# A nanobody against a bacterial VOC family protein

The starting design was a nanobody of 118 residues, seated across a helix and the neighbouring loop and strand of its target, a bacterial VOC family protein.

Starting nanobody: EVQLVESGGGLVQPGGSLTLSCAASGFTSSDYYDAWYRQAPGKKRELVAAIFYDGRLVYMDSVKGRFTISRDNAKNSVYLQMNSLRAEDTAVYYCARYDRDSTEGPSWGQGTLVTVSS

Target: MIGYVTLGTNDLARAEKFYDALLAELGAKRVMANDRMRFYGAGPGQPMIAICTPADQNKATFGNGTMVALSAGSKEAVDRIYEKALELGGTDEGPPGQRNPRFYGGYFRDLDGNKLVAFVMG

Co-folded model of the target and the binder:
Amino acid sequence: MIGYVTLGTNDLARAEKFYDALLAELGAKRVMANDRMRFYGAGPGQPMIAICTPADQNKATFGNGTMVALSAGSKEAVDRIYEKALELGGTDEGPPGQRNPRFYGGYFRDLDGNKLVAFVMG
Amino acid sequence: EVQLVESGGGLVQPGGSLTLSCAASGFTSSDYYDAWYRQAPGKKRELVAAIFYDGRLVYMDSVKGRFTISRDNAKNSVYLQMNSLRAEDTAVYYCARYDRDSTEGPSWGQGTLVTVSS
Repeated sequence: MIGYVTLGTNDLARAEKFYDALLAELGAKRVMANDRMRFYGAGPGQPMIAICTPADQNKATFGNGTMVALSAGSKEAVDRIYEKALELGGTDEGPPGQRNPRFYGGYFRDLDGNKLVAFVMG
Repeated sequence: EVQLVESGGGLVQPGGSLTLSCAASGFTSSDYYDAWYRQAPGKKRELVAAIFYDGRLVYMDSVKGRFTISRDNAKNSVYLQMNSLRAEDTAVYYCARYDRDSTEGPSWGQGTLVTVSS
């Protein structure tokens, strides 16, 4: 259903370092790039995340109520991804834990304020 | 009933040191994320330092090298050693404990005030 989503940044090189390291925890790597975009994917046919400077050349902003959910394979992976995000300079938005009987997640923001959750359903 | 009780707050001059303690009681699990948060007047609560379920440590950037979090499982206590204190560290400090598998959310202490002033 989803081909890819974009997350805006005001410093592409800084965002690359963050997402190269963070998404490696999910087995994802940079698979495509151009002047202002970097695409990360875990395999053929899988959804991608792209980081980008905005096409209109204005400052990137984050959206209130917008969040990207990263599907991890285990509670341990959720914990590692959350910790990695904070090590890379990201901001805590709720440490890993059971949110309801079927959802375990850890919430954080990247260096441009974009909100993410690493989660596992089970 | 579970309980977290902070102590060790007080008035200190810039450059000084304090040790905060958090005594935990009534918890029956063994798999905890323990953290210190702080809240200055008119500001939102922010994470200061944390110990993960497996013992890994996290610090906010502004306190790295100055603050040290530790946990003593035998005393069921969590500590925050604060060195080289600055005026911007003035806040109410809260101990929080998250049980990995509980849907009840975190447990919080009542808070201990740290004031850094000359």

All structures and binding effects here were model predictions, and experiments might show otherwise. Numbering is sequential along each chain, with no antibody scheme.

In CDR2, Phe52, Tyr53 and Arg56 lay along the target helix around Asp79 and Glu83. Tyr33 of CDR1 met target Tyr82 and Pro95. In CDR3, Arg100 and Asp101 paired with charges on the helix, while Tyr98 and Thr103 rested on the loop and strand.

## CDR2 and CDR1 along the helix

When Phe52Trp, Tyr53Asp, Arg56Asp and Leu57Phe entered the parent sequence, meaning the best design so far, predicted binding declined sharply. No reliable pose emerged. Tyr53 had touched target Asp79 and Arg56 had paired with target Glu83, so the new aspartates may have been repelled, though this step isolated no single cause.

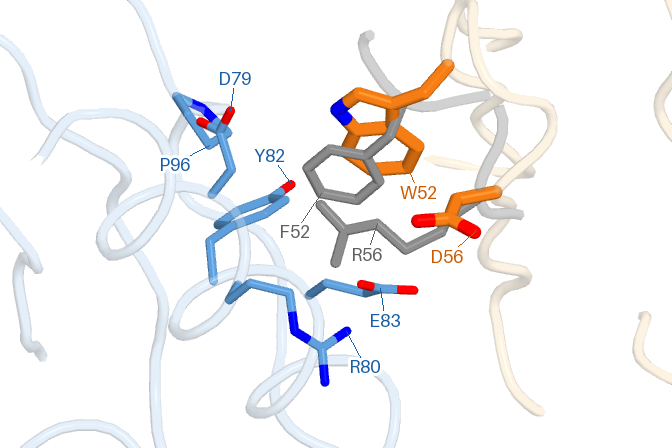
Phe52Trp and Arg56Asp on the earlier pose near target Tyr82 and Glu83, with old side chains gray, new ones orange and target residues blue. Only one of the repeated predictions is pictured each time, with dashes for its possible hydrogen bonds; the text counts only contacts that most of the models share.

Next it was Tyr33Asn under evaluation, and the result was a far looser predicted binder, with no dependable placement. The tyrosine had hydrogen-bonded to target Tyr82 and lain against both that ring and Pro95. Asparagine was probably too small and polar to cover them.

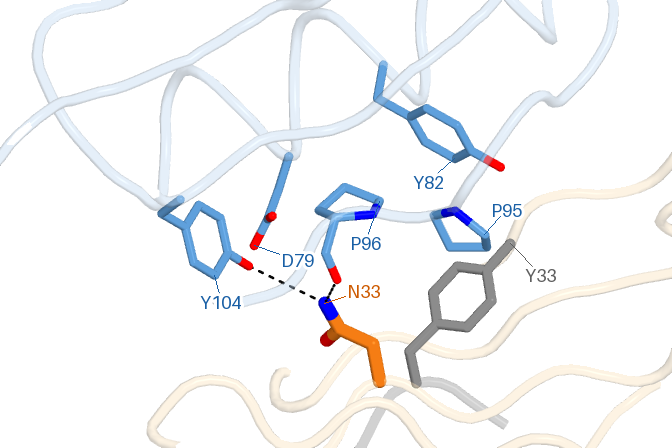
Tyr33Asn beside target Tyr82, Pro95 and Pro96.

## CDR3 and CDR2 between helix and strand

The binder with Phe52Tyr, Arg56Met, Leu57Tyr and Arg100Val was expected to bind far less avidly than the parent sequence. Its pose was uncertain. Arg56 had formed a salt bridge with target Glu83, and Arg100 with target Glu76 and Asp79, so lost positive charge was a plausible contributor.

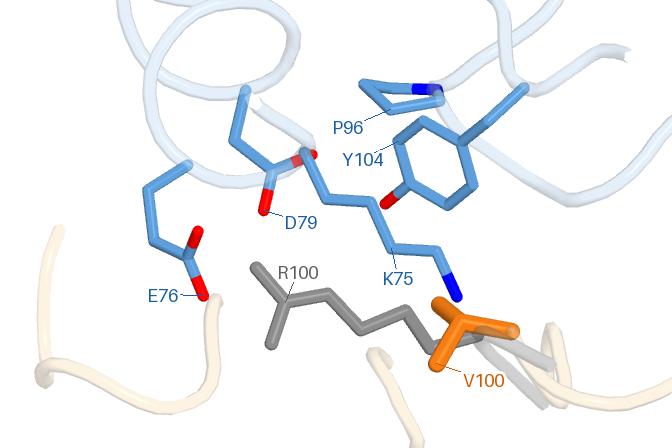
Arg100Val on the earlier pose, near target Glu76, Asp79 and Tyr104.

When Arg100Lys was introduced alone, modelled binding declined. Lysine kept the salt bridge to target Asp79 and leaned on Lys75 and Tyr104, but lost the bridge to target Glu76 and the hydrogen bonds to Tyr104 and the Gln98 backbone. Charge alone seemed insufficient: arginine's broad guanidinium group can engage more partners at once.

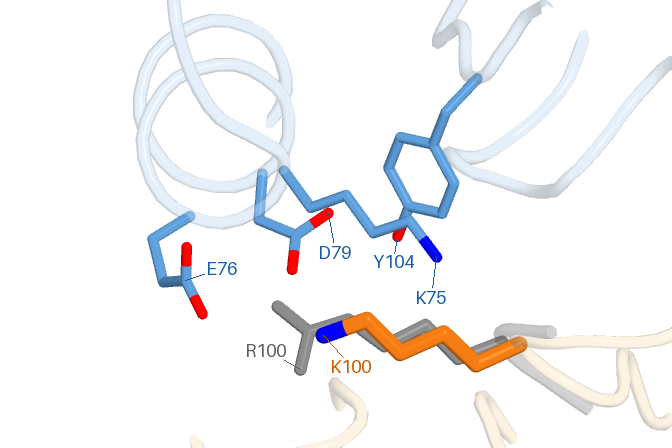
Arg100Lys among target Lys75, Glu76, Asp79 and Tyr104.

The next step evaluated Tyr98Arg with Thr103Asp, and gave a looser predicted binder. Arg98 left target Pro95 for Gly97 and the Gln98 backbone, coming near target Arg99, where repulsion was possible. Asp103 kept the threonine's contacts. Elsewhere, binder Tyr33 lost hold of target Tyr82, and binder Arg100 of target Glu76.

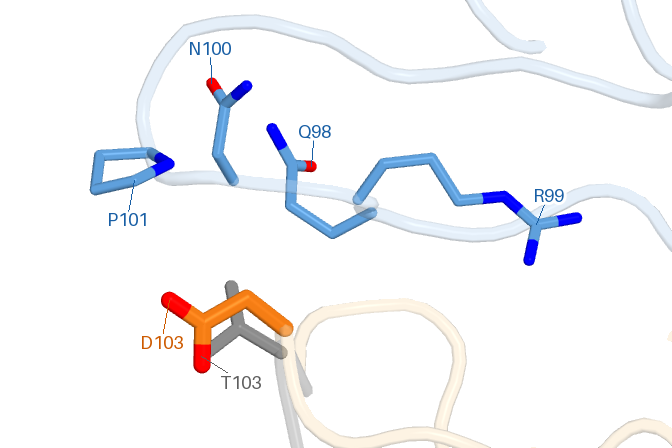
Thr103Asp beside target Gln98, Arg99 and Asn100.

## Around the target's proline loop

The binder with Phe52Met was predicted to bind more avidly, and became the parent sequence. Methionine kept contact with target Asp79 and Tyr82 and exchanged Glu83 for Pro96, perhaps because a flexible chain fitted better between helix and loop. Binder Lys44 also gained a salt bridge to target Glu93, although binder Tyr33 lost its packing against target Tyr82.

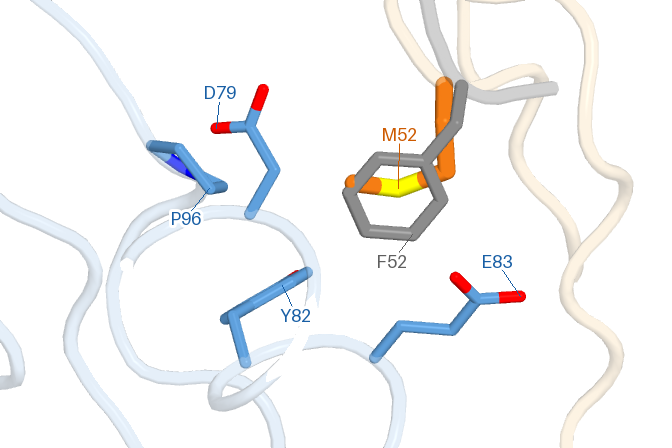
Phe52Met among target Asp79, Tyr82, Glu83 and Pro96.

When Tyr53Arg was added, computed binding declined. Arginine kept the hydrogen bond to the target's Pro96 backbone, added one to its Tyr104 and paired with its Asp79. Those gains did not explain the result, though losing the tyrosine's packing against that proline may have mattered.

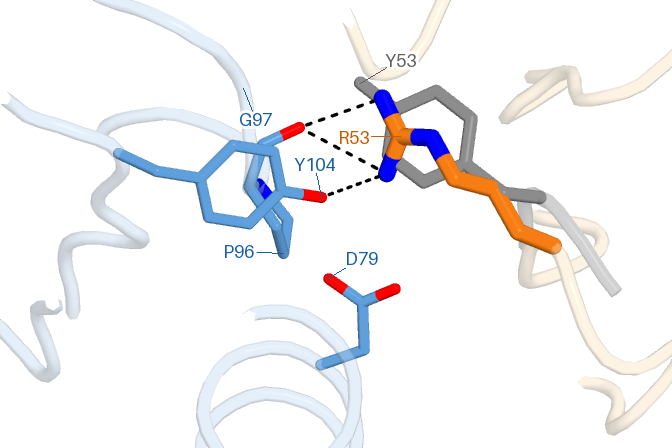
Tyr53Arg near target Asp79, Pro96 and Tyr104.

Then came Tyr33Phe, Tyr98Lys, Thr103Asp and Glu104Asp, which gave a tighter predicted binder and were all carried forward. Phe33 gave up a hydrogen bond but nestled against target Tyr82, Pro95 and Pro96. Lys98 reached target Gly97 and the Gln98 backbone while, unlike the earlier arginine, retaining Pro95. Asp103 lost target Gln98, and binder position 104 had no lasting contact before or after. Binder Tyr37 and Pro106 newly met target Asp92 and Pro95, respectively. Better coverage of the prolines may have helped, but the credit belonged to the group.

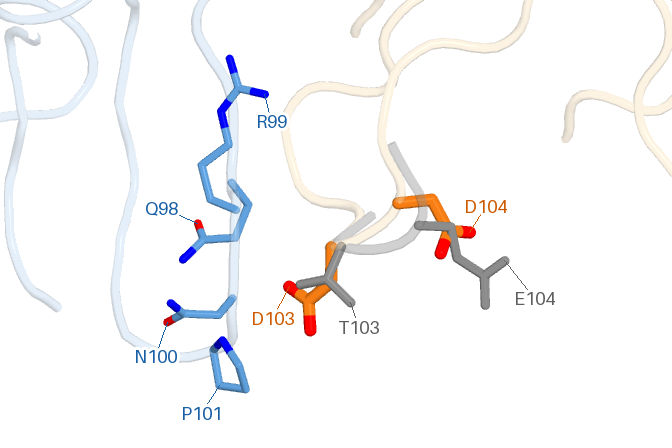
Thr103Asp and Glu104Asp near target Gln98, Arg99 and Asn100.

## CDR2 and the helix acids

The binder with Arg56Leu was expected to bind far less avidly, and could not be placed reliably. Arginine had lain against target Glu83 in a salt bridge, and leucine presumably left that acid without a partner.

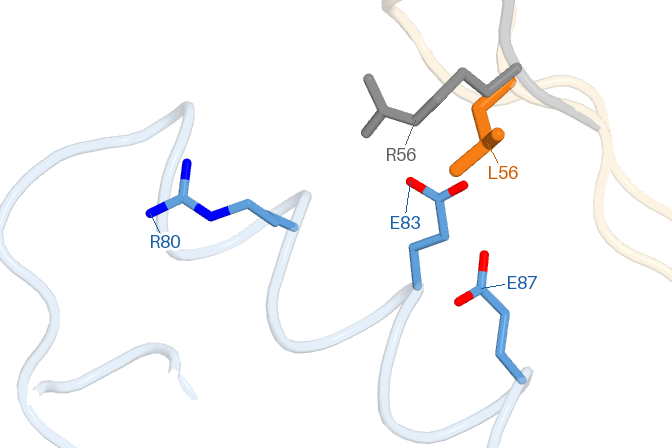
Arg56Leu on the earlier pose, near target Arg80, Glu83 and Glu87.

When Tyr53Phe was introduced, predicted binding fell steeply. The hydrogen bond to the target's Pro96 backbone disappeared and the pose shifted, leaving the ring against target Asp79 and Glu83. New salt bridges formed elsewhere but apparently did not compensate. Together with Tyr53Arg, this suggested that the position needed both ring and hydroxyl.

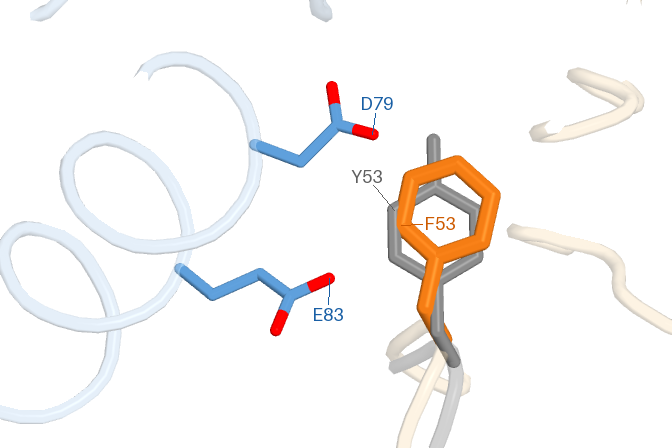
Tyr53Phe near target Asp79 and Glu83, with the old binder laid onto the new pose.

## CDR3 and its CDR2 neighbours

It was Arg100Tyr with Asp104Met that was evaluated next, and the modelled binder was far looser, without a settled pose. Binder Asp104 had made no lasting contact, so suspicion fell mainly on losing the arginine's bridges to target Glu76 and Asp79.

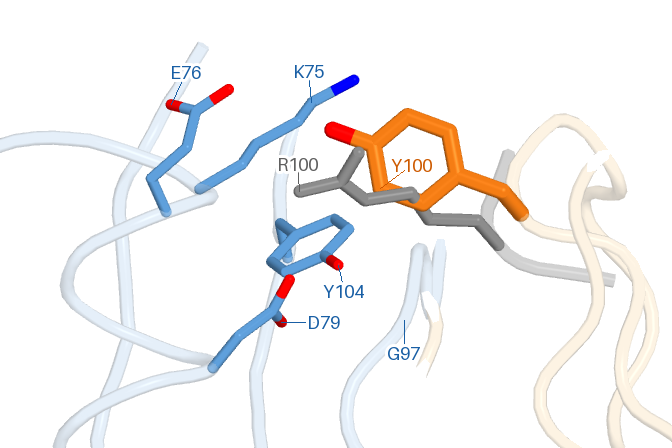
Arg100Tyr on the earlier pose, near target Glu76, Asp79 and Tyr104.

The binder with Ser102Asp was predicted to bind far less avidly. Serine had only grazed target Gln98, and the variant had no trustworthy pose, so contacts did not explain the loss. The shape of CDR3 may have been disturbed.

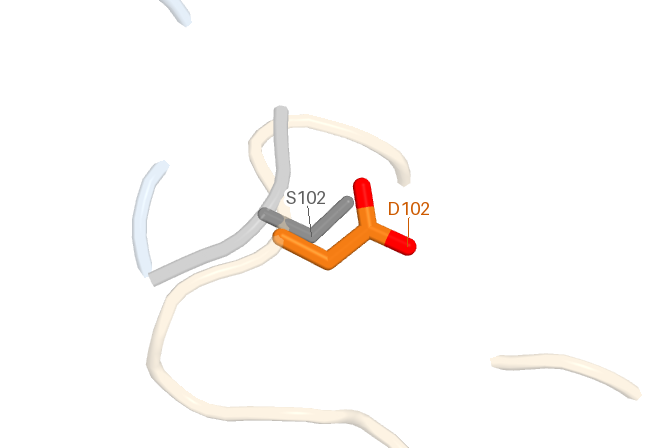
Ser102Asp on the earlier pose, with no target residue near enough to draw.

When Arg100Met was introduced alone, computed binding dropped sharply and the pose became uncertain. Methionine offered length without arginine's charge or side-chain hydrogen-bond donors, suggesting that target Glu76, Asp79 and Tyr104 required that polar head.

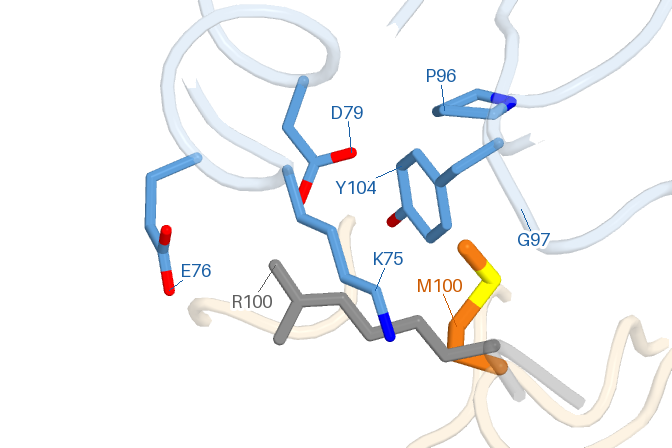
Arg100Met on the earlier pose, near target Glu76, Asp79 and Tyr104.

The next step evaluated Asp54Ser with Asp103Thr, and the result, a tighter predicted binder, became the parent sequence. The restored threonine touched target Arg99 as well as Asn100, while binder Met52 lost contact with target Asp79. Neither side chain at binder position 54 held a steady contact. Shedding negative charge near an acidic target may have helped, as may the threonine's packing, but the effects were not separated.

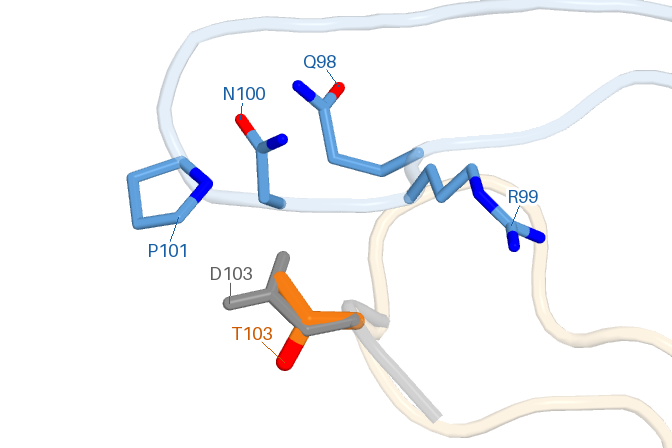
Asp103Thr beside target Gln98, Arg99 and Asn100.

The binder with Arg56Lys, Arg100His, Ser102Leu and Thr103Met was expected to bind far less avidly. No clear pose remained to compare with the old contacts on the helix and strand. Histidine, short and mostly neutral, was unlikely to keep the bridges to target Glu76 and Asp79, though the other substitutions could have contributed.

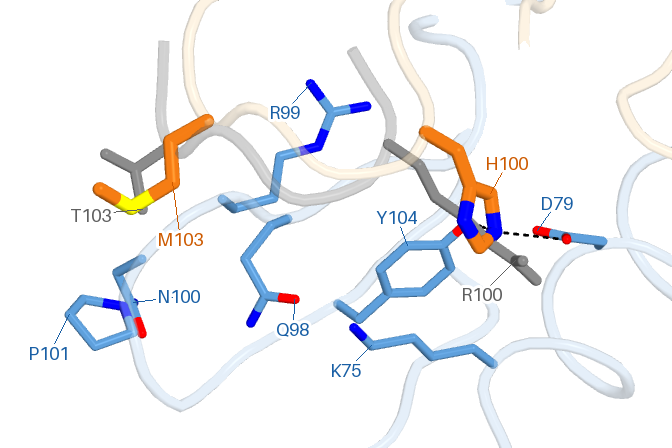
Arg100His and Thr103Met near target Asp79, Arg99, Asn100 and Tyr104.

When Met52Leu and Arg100Phe were introduced, predicted binding declined greatly, again without a reliable pose. Branched leucine may have fitted target Tyr82, Glu83 and Pro96 less well than methionine had, but losing the arginine's salt bridges could have been enough.

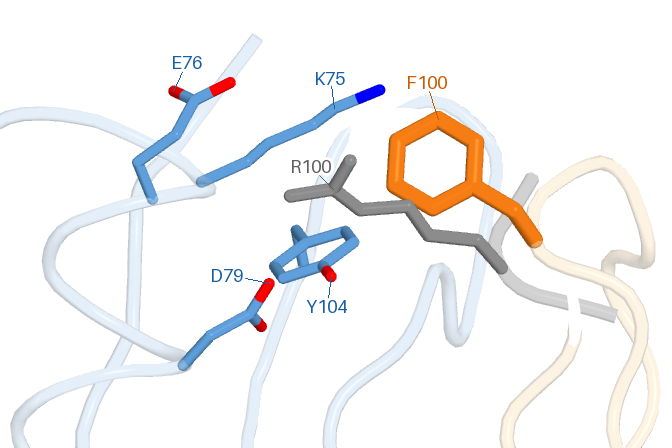
Arg100Phe on the earlier pose, near target Glu76, Asp79 and Tyr104.

## The whole interface

The best design carried Tyr33Phe, Phe52Met, Asp54Ser, Tyr98Lys and Glu104Asp. It was predicted to bind far better than the start, with a confidently modelled interface.

Its sequence: EVQLVESGGGLVQPGGSLTLSCAASGFTSSDYFDAWYRQAPGKKRELVAAIMYSGRLVYMDSVKGRFTISRDNAKNSVYLQMNSLRAEDTAVYYCARKDRDSTDGPSWGQGTLVTVSS

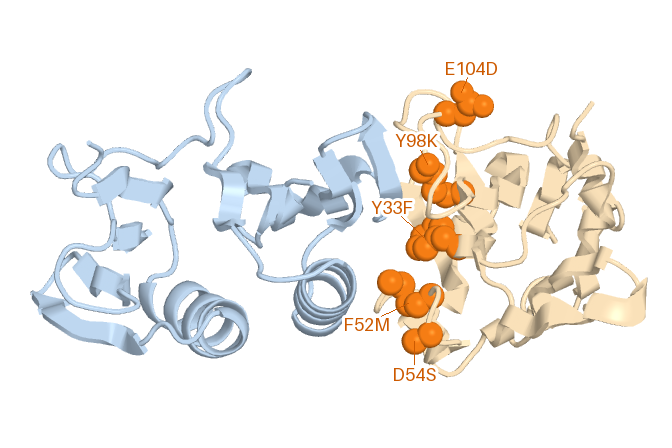
The final complex, with the target pale blue, the binder pale orange and side chains that differ from the start as orange spheres.

Against the target's acidic helix, the predictions favored binder arginines: Arg100 for target Glu76, Asp79 and Tyr104, and Arg56 for target Glu83. Around target Tyr82, Pro95 and Pro96, they favored flexible Met52, an aromatic ring at binder position 33, and Tyr53 with its hydroxyl. Binder Lys98 and Thr103 suited the loop and strand, though both were tested only in combinations, and binder Asp101, never varied, paired with target Lys75.

The predictions disfavored every variant that replaced binder Arg100, even with lysine, along with those carrying a small polar residue at 33, aspartate at 102 or added acids in CDR2. Extra salt bridges did not guarantee better predicted binding when existing packing or hydrogen bonds were given up.